Interviewer: What surface does this minibinder cover?

Designer: A mostly loop-built patch of astakine, from the crayfish Pacifastacus leniusculus, mixing hydrophobic and basic side chains. All structures and outcomes here are computed, not measured.

Interviewer: The target is GSCNSQEPDCGPSECCLQGWMRYSTRGCAPLGEAGSSCNVFTQAPVKGFYIGMCPCRAGLVCTRPSATCQLPSQDNTLDSYY

The starting binder is GKKLIITIKSEDDKIKIILELDGEVDEYLFVKENGKWKLIMVYPKDLKIPPEEEEIFVEFLLNIYEYALKNLGKNYRIELEVQ

Computed backbone of the complex, before any changes:
Amino acid sequence: GSCNSQEPDCGPSECCLQGWMRYSTRGCAPLGEAGSSCNVFTQAPVKGFYIGMCPCRAGLVCTRPSATCQLPSQDNTLDSYY
Amino acid sequence: GKKLIITIKSEDDKIKIILELDGEVDEYLFVKENGKWKLIMVYPKDLKIPPEEEEIFVEFLLNIYEYALKNLGKNYRIELEVQ
């Protein structure tokens, strides 16, 4: 289906996504899951929708250099000092 | 997945951004006027969109240019695997 913005047009696990190329149409698409490729150029929408790729789902960040959705950090405090 | 190729060529007051995906190539030429980038040429010219939607896409293209400046320098080719 078409959309103009994520809200109210798309579900909570979706974003309003337009293709990479000029004149691409817009439609609701799923958010990025762990390991999915993601848009390193921006994670912010342009006027309420996204171009190219949806952002990562809640709890994940678009990481470099892999350009994939990953957990934001790995804190290993349990192993450090007994 | 598909390969998105982004080529950025820049000189003083001009930038050219080339997007290539799945055999399609779009080229965008910008010139800097009064401190702002202005789109002056698009290839191919046979497609039409409403002006307000084109402006949104131009803003997106300039975000790519800003990323390239901060992270890559002036003339770059960026390859991304996309869906």
């Amino acid at each position: 289906g078409s959309c103009n913005s994520q809200e109210p047009d798309c579900g909570p696990s979706e974003c309003c996504l337009q293709g990479w190329m000029r004149y691409s149409t817009r439609g609701c698409a799923p958010l990025g899951e762990a390991g999915s490729s993601c848009n390193v150029f921006t994670q912010a929408p342009v006027k309420g929708f996204y171009i190219g790729m949806c952002p990562c789902r809640a709890g994940l960040v678009c990481t470099r250099p892999s350009a994939t959705c990953q957990l934001p950090s790995q804190d290993n405090t349990l192993d450090s000092y007994y | 997945g598909k390969k998105l190729i982004i080529t950025i060529k820049s000189e003083d007051d001009k930038i050219k951004i080339i997007l290539e995906l799945d055999g399609e190539v779009d080229e965008y030429l910008f010139v800097k006027e009064n401190g702002k980038w202005k789109l002056i040429m698009v290839y191919p010219k046979d497609l039409k969109i409403p002006p307000e939607e084109e402006e949104i896409f131009v803003e997106f293209l300039l975000n790519i240019y800003e990323y390239a400046l901060k992270n890559l320098g002036k003339n770059y080719r960026i390859e991304l695997e996309v869906q």

The first trial is Leu19Val+Leu47Gly+Leu80Pro. Binder Leu19 and Leu80 rest on target Met21 and Phe41 respectively, and binder Leu47's backbone hydrogen-bonds to target Tyr23. Is the predicted effect positive, negative or null?

Designer: Null, so the start remains the incumbent, our best design so far. Val19 still reaches Met21, while the other two contacts fade, suggesting they are dispensable here.

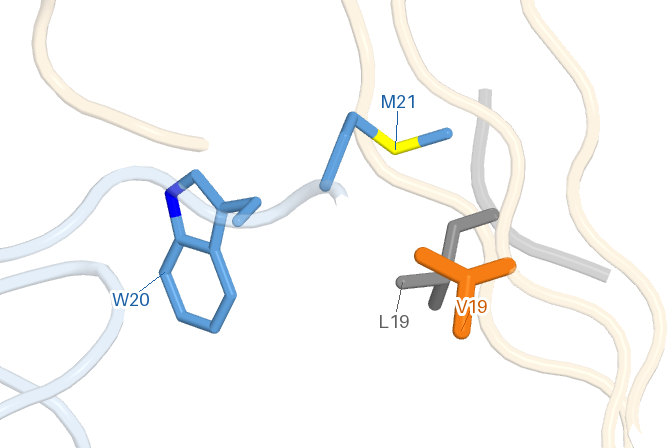
Leu19Val beside target Trp20 and Met21, with the old side chain gray, the new one orange and target residues blue. Only one of the repeated predictions is pictured each time, with dashes for its possible hydrogen bonds; only those that persist from model to model count as bonds in the text.

Interviewer: Val42Glu+Pro44Gln changes a strand residue and a loop residue, both contacting target Arg22. Is binding up, down or flat?

Designer: Flat, in the prediction. Neither newcomer holds a contact, but binder Glu24 and Asp46 pick up Arg22, perhaps compensating.

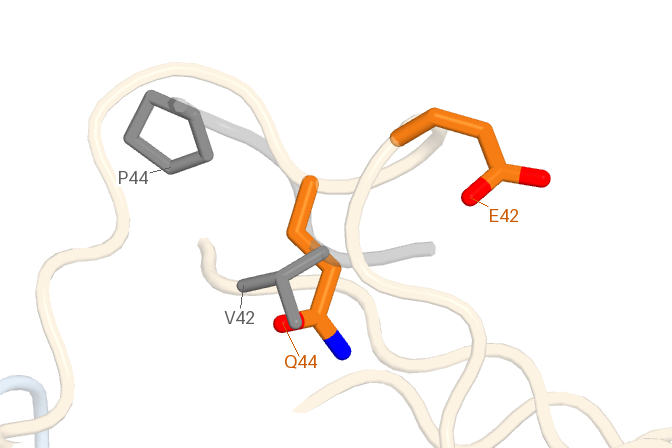
Val42Glu+Pro44Gln, with the old binder overlaid on the new pose.

Interviewer: Binder Leu19 meets target Met21, and binder Glu81's backbone bonds to target Ser37. Would Leu19Ile+Glu81Tyr be preferred?

Designer: No, neither design is predicted to bind better. Ile19 only grazes Met21, and Tyr81 keeps the backbone bond, which needs no particular side chain.

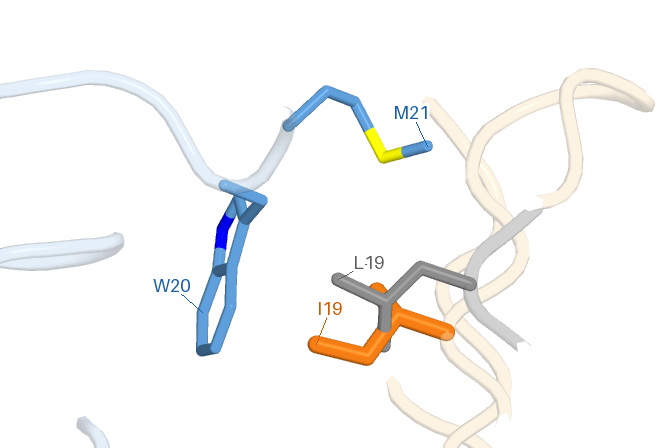
Leu19Ile beside target Trp20 and Met21.

Interviewer: Consider Val42Gln+Ile64Glu. Val42 touches target Arg22, and helical Ile64 lies against target Phe41. Does it raise, lower or preserve binding?

Designer: It lowers predicted binding, leaving no reliable pose. A charge against Phe41 is plausibly costly, though neither edit is isolated.

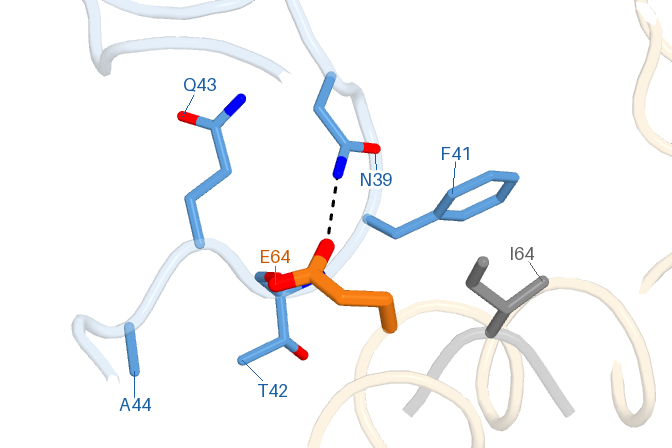
Ile64Glu near target Phe41 and Thr42.

Interviewer: Is Glu24Leu+Ile49Glu+Phe57Ile worth it? Glu24 grazes target Met21, Ile49 touches target Tyr23, and helical Phe57 covers target Trp20, Met21, Arg22 and Ile51.

Designer: Probably, yes. A gain is predicted, making this the incumbent. All three new residues only brush the target, so the contacts don't explain it.

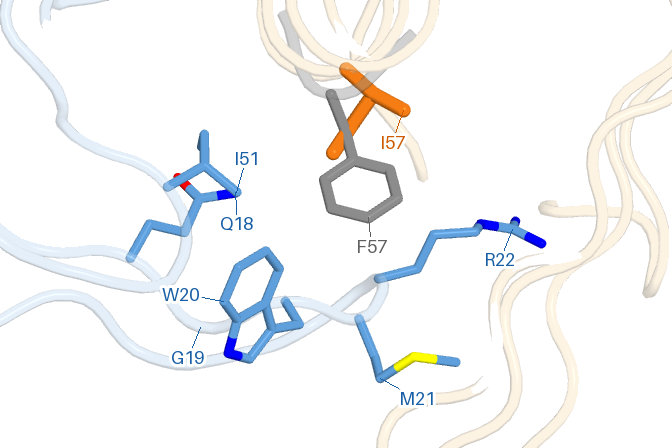
Phe57Ile near target Gln18, Trp20, Met21 and Ile51.

Interviewer: On the helix, Ile57 now skims target Gln18, while Phe60 covers target Trp20 and Ile51. Does binding rise after Ile57Tyr+Phe60Val?

Designer: Yes, predicted binding rises, and both edits carry forward. Tyr57 regains the contacts Phe57 had and hydrogen-bonds to target Gln18 and the backbone of target Gly19 and Met21. Val60 meets target Thr42 and Ile51. A ring with a polar tip probably suits this site, though the edits share credit.

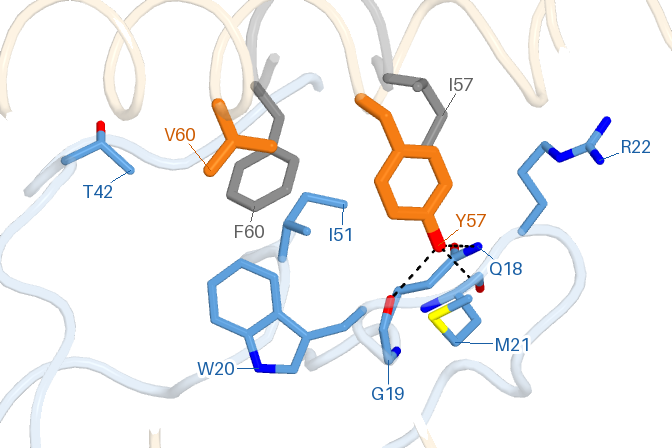
Ile57Tyr+Phe60Val among target Gln18, Gly19, Met21, Thr42 and Ile51.

Interviewer: In Tyr43Arg+Glu49Ile, Tyr43 barely reaches target Arg22, and loop residue Glu49 now leans on target Tyr23. Positive, negative or null?

Designer: Null, as computed. Arg43's backbone and Ile49 both engage Arg22, but binder Tyr28 and Pro44 lose contacts with it, apparently an even trade.

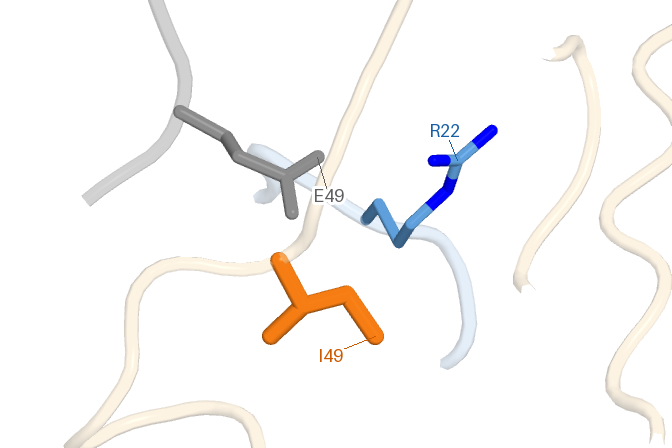
Glu49Ile beside target Arg22, with the old binder overlaid on the new pose.

Interviewer: Glu49Ile+Asn63Arg pairs that loop edit with one on the helix, where Asn63 hydrogen-bonds to target Thr42. Up, down or flat?

Designer: Predicted flat. Arg63 keeps Thr42 and adds bonds to the backbone of target Ala44 and Pro45. Binder Asp46 and Glu53 lose target Tyr23, possibly offsetting that.

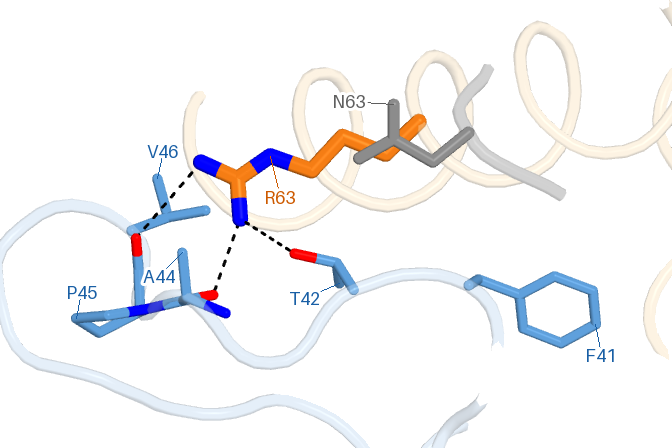
Asn63Arg near target Thr42, Ala44 and Pro45.

Interviewer: Would Leu24Glu+Tyr43Arg+Asn63Arg be preferred? Leu24 and Tyr43 skim target Met21 and Arg22 respectively, and Asn63 holds target Thr42.

Designer: No, modelled binding is about equal. Arg63 makes its extra bonds again, while Glu24 and Arg43 stay peripheral. Binder Asp26 loses its salt bridge to target Arg22 and binder Asp46 gains one, so the changes may cancel.

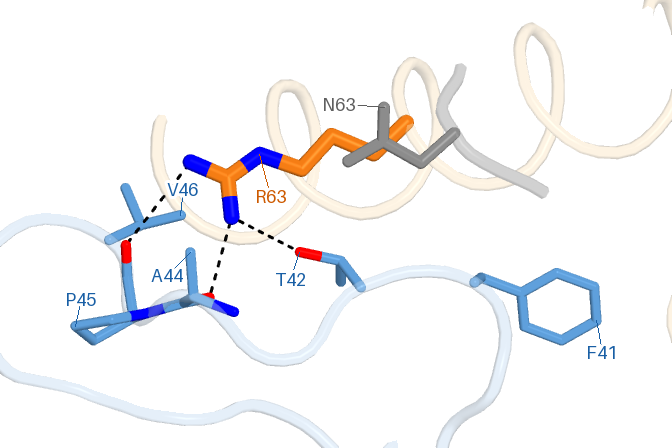
Asn63Arg alongside target Phe41, Thr42, Ala44 and Pro45.

Interviewer: Consider Tyr28Glu+Glu53Met+Ile78Val. Tyr28 touches target Arg22, helical Glu53 hydrogen-bonds to target Gln18 and Tyr23, and Ile78 meets target Phe41. What happens to binding?

Designer: It is predicted to fall. Glu28 gains a salt bridge to Arg22, but Met53 trades hydrogen bonds for contact with target Phe49, and the shorter Val78 loses Phe41. Either loss could matter.

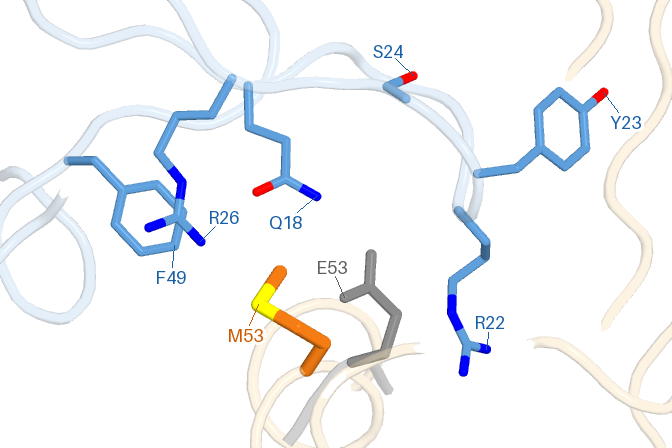
Glu53Met near target Gln18, Tyr23 and Phe49.

Interviewer: Is Asp46Gly+Glu49Ile+Asn63Arg worth it? Both loop residues rest on target Tyr23, and Asn63 on target Thr42.

Designer: Probably, yes. Binding is expected to improve, and this becomes the incumbent. Ile49 sits against Tyr23, binder Leu47's backbone bonds to it, and Arg63 adds its bonds. Only Asp46Gly separates this from the neutral Glu49Ile+Asn63Arg, so glycine helps in this combination, perhaps by letting the loop resettle.

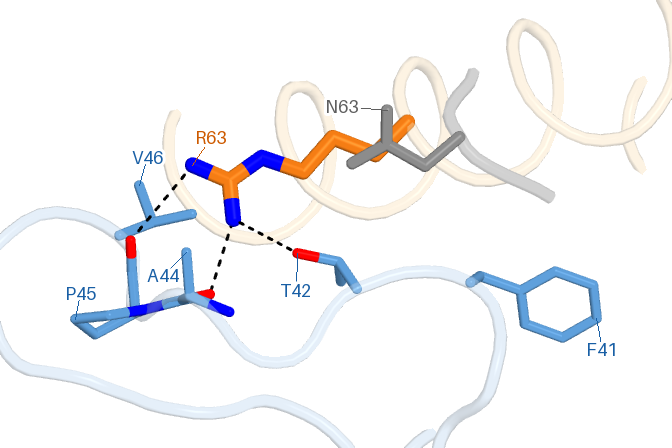
Asn63Arg facing target Thr42, Ala44 and Pro45.

Interviewer: Strand residue Ile6 touches target Phe41, while Tyr28 and Gly46 just graze target Arg22 and Tyr23. Does binding rise after Ile6Trp+Tyr28Ser+Gly46Ile?

Designer: No, predicted binding falls steeply, with no trustworthy pose. Tryptophan might overcrowd the sheet, or isoleucine restrict the loop, but the cause is unresolved.

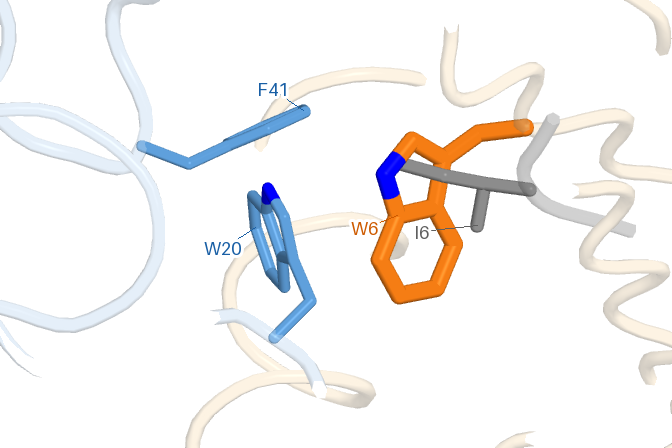
Ile6Trp near target Trp20 and Phe41.

Interviewer: In Asp26Glu+Pro44Glu+Val60Tyr, Asp26 salt-bridges target Arg22, Pro44's backbone bonds to it, and Val60 touches target Ile51. Positive, negative or null?

Designer: Strongly negative, by prediction. Both those links to Arg22 disappear, Glu44 meets target Tyr23, and Tyr60 reaches target Trp20 and Asn39. The lost bonds or the added bulk may be responsible.

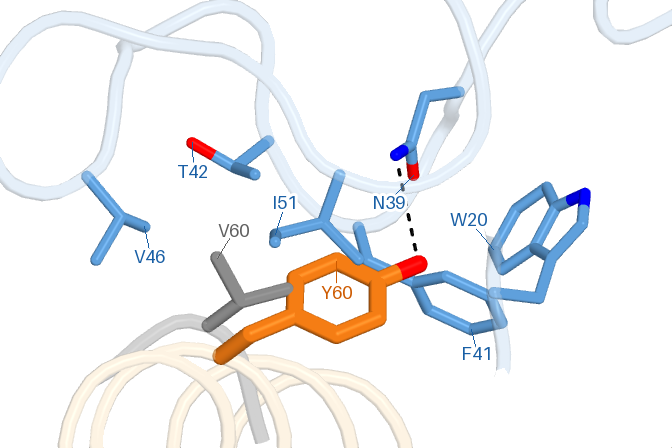
Val60Tyr among target Trp20, Asn39, Thr42 and Ile51.

Interviewer: Leu4Phe+Leu21Lys+Asp26Glu alters the sheet. Both leucines touch target Trp20, Leu21 also meets target Met21, and Asp26 holds target Arg22. Up, down or flat?

Designer: Far down, as modelled. Phe4 contacts Trp20 and Met21, and Glu26 keeps the salt bridge, but Lys21 scarcely reaches the target. Charge in this hydrophobic patch is a plausible cause, though Asp26Glu appears in two large losses.

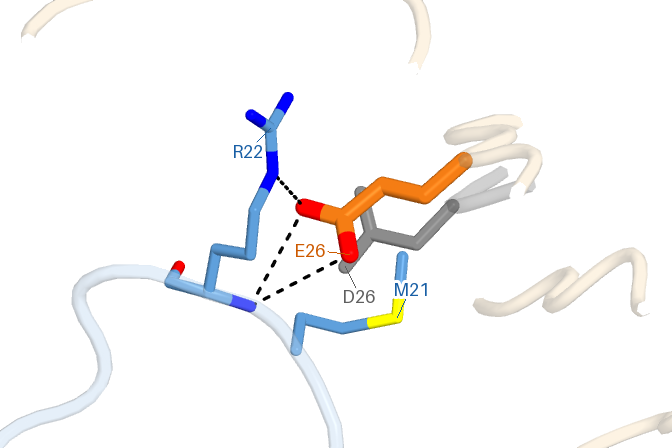
Asp26Glu beside target Met21 and Arg22.

Interviewer: On the helix, Glu59 touches target Val46, and Arg63 bonds to target Thr42, Ala44 and Pro45. Would Glu59Leu+Arg63Thr be preferred?

Designer: No, the incumbent is predicted to bind far better. Leu59 keeps Val46, but Thr63 loses those bonds and rests on target Phe41. Threonine is probably too short, although Leu59 may contribute.

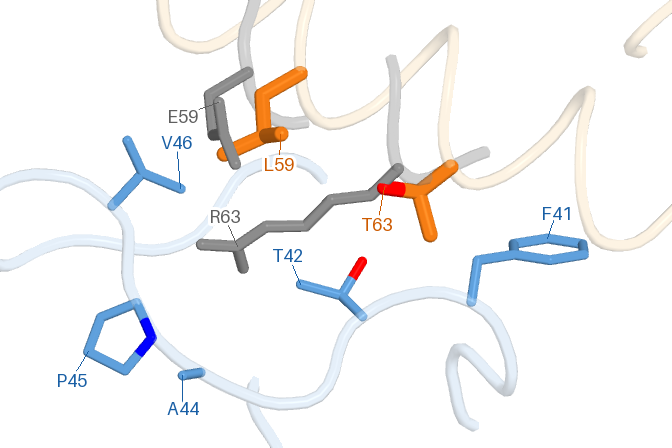
Glu59Leu+Arg63Thr near target Phe41, Thr42, Ala44, Pro45 and Val46.

Interviewer: Which design is best overall?

Designer: The one carrying Glu24Leu+Asp46Gly+Phe57Tyr+Phe60Val+Asn63Arg, with Ile49 restored. It has a confidently modelled interface and is predicted to bind far better than the start.

Its sequence is GKKLIITIKSEDDKIKIILELDGLVDEYLFVKENGKWKLIMVYPKGLKIPPEEEEIYVEVLLRIYEYALKNLGKNYRIELEVQ

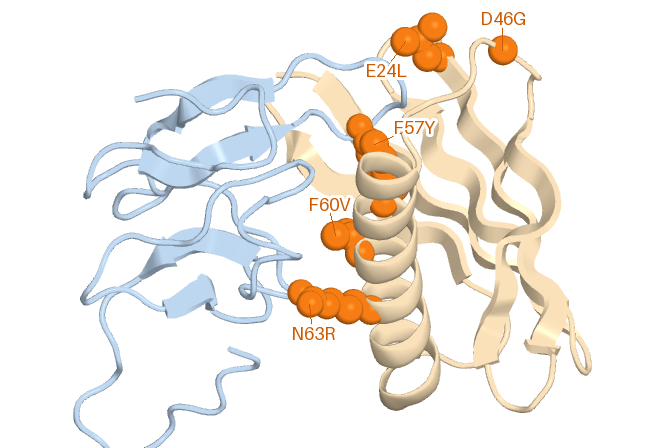
The final complex, with the target pale blue, the binder pale orange and side chains that differ from the start as orange spheres.

Interviewer: What does this target want from a binder?

Designer: The predictions favor hydrophobic cover in two places: binder Leu4, Leu19 and Leu21 over target Trp20 and Met21, and binder Ile6, Ile64, Tyr67 and Ile78 around target Phe41.

They also favor polar anchors: binder Asp26 at target Arg22, binder Glu53 and Tyr57 at target Gln18, and a long hydrogen-bond donor, Arg63, reaching the target's backbone. A small Val60 accompanies Tyr57, while Arg63 brings a gain only alongside Gly46 and Ile49.

They disfavor charge at binder positions 21 and 64, extra bulk at 6 or at 60 beside Tyr57, and replacing the anchors at 26, 53 and 63. Those warnings come from combined edits, so each remains an inference.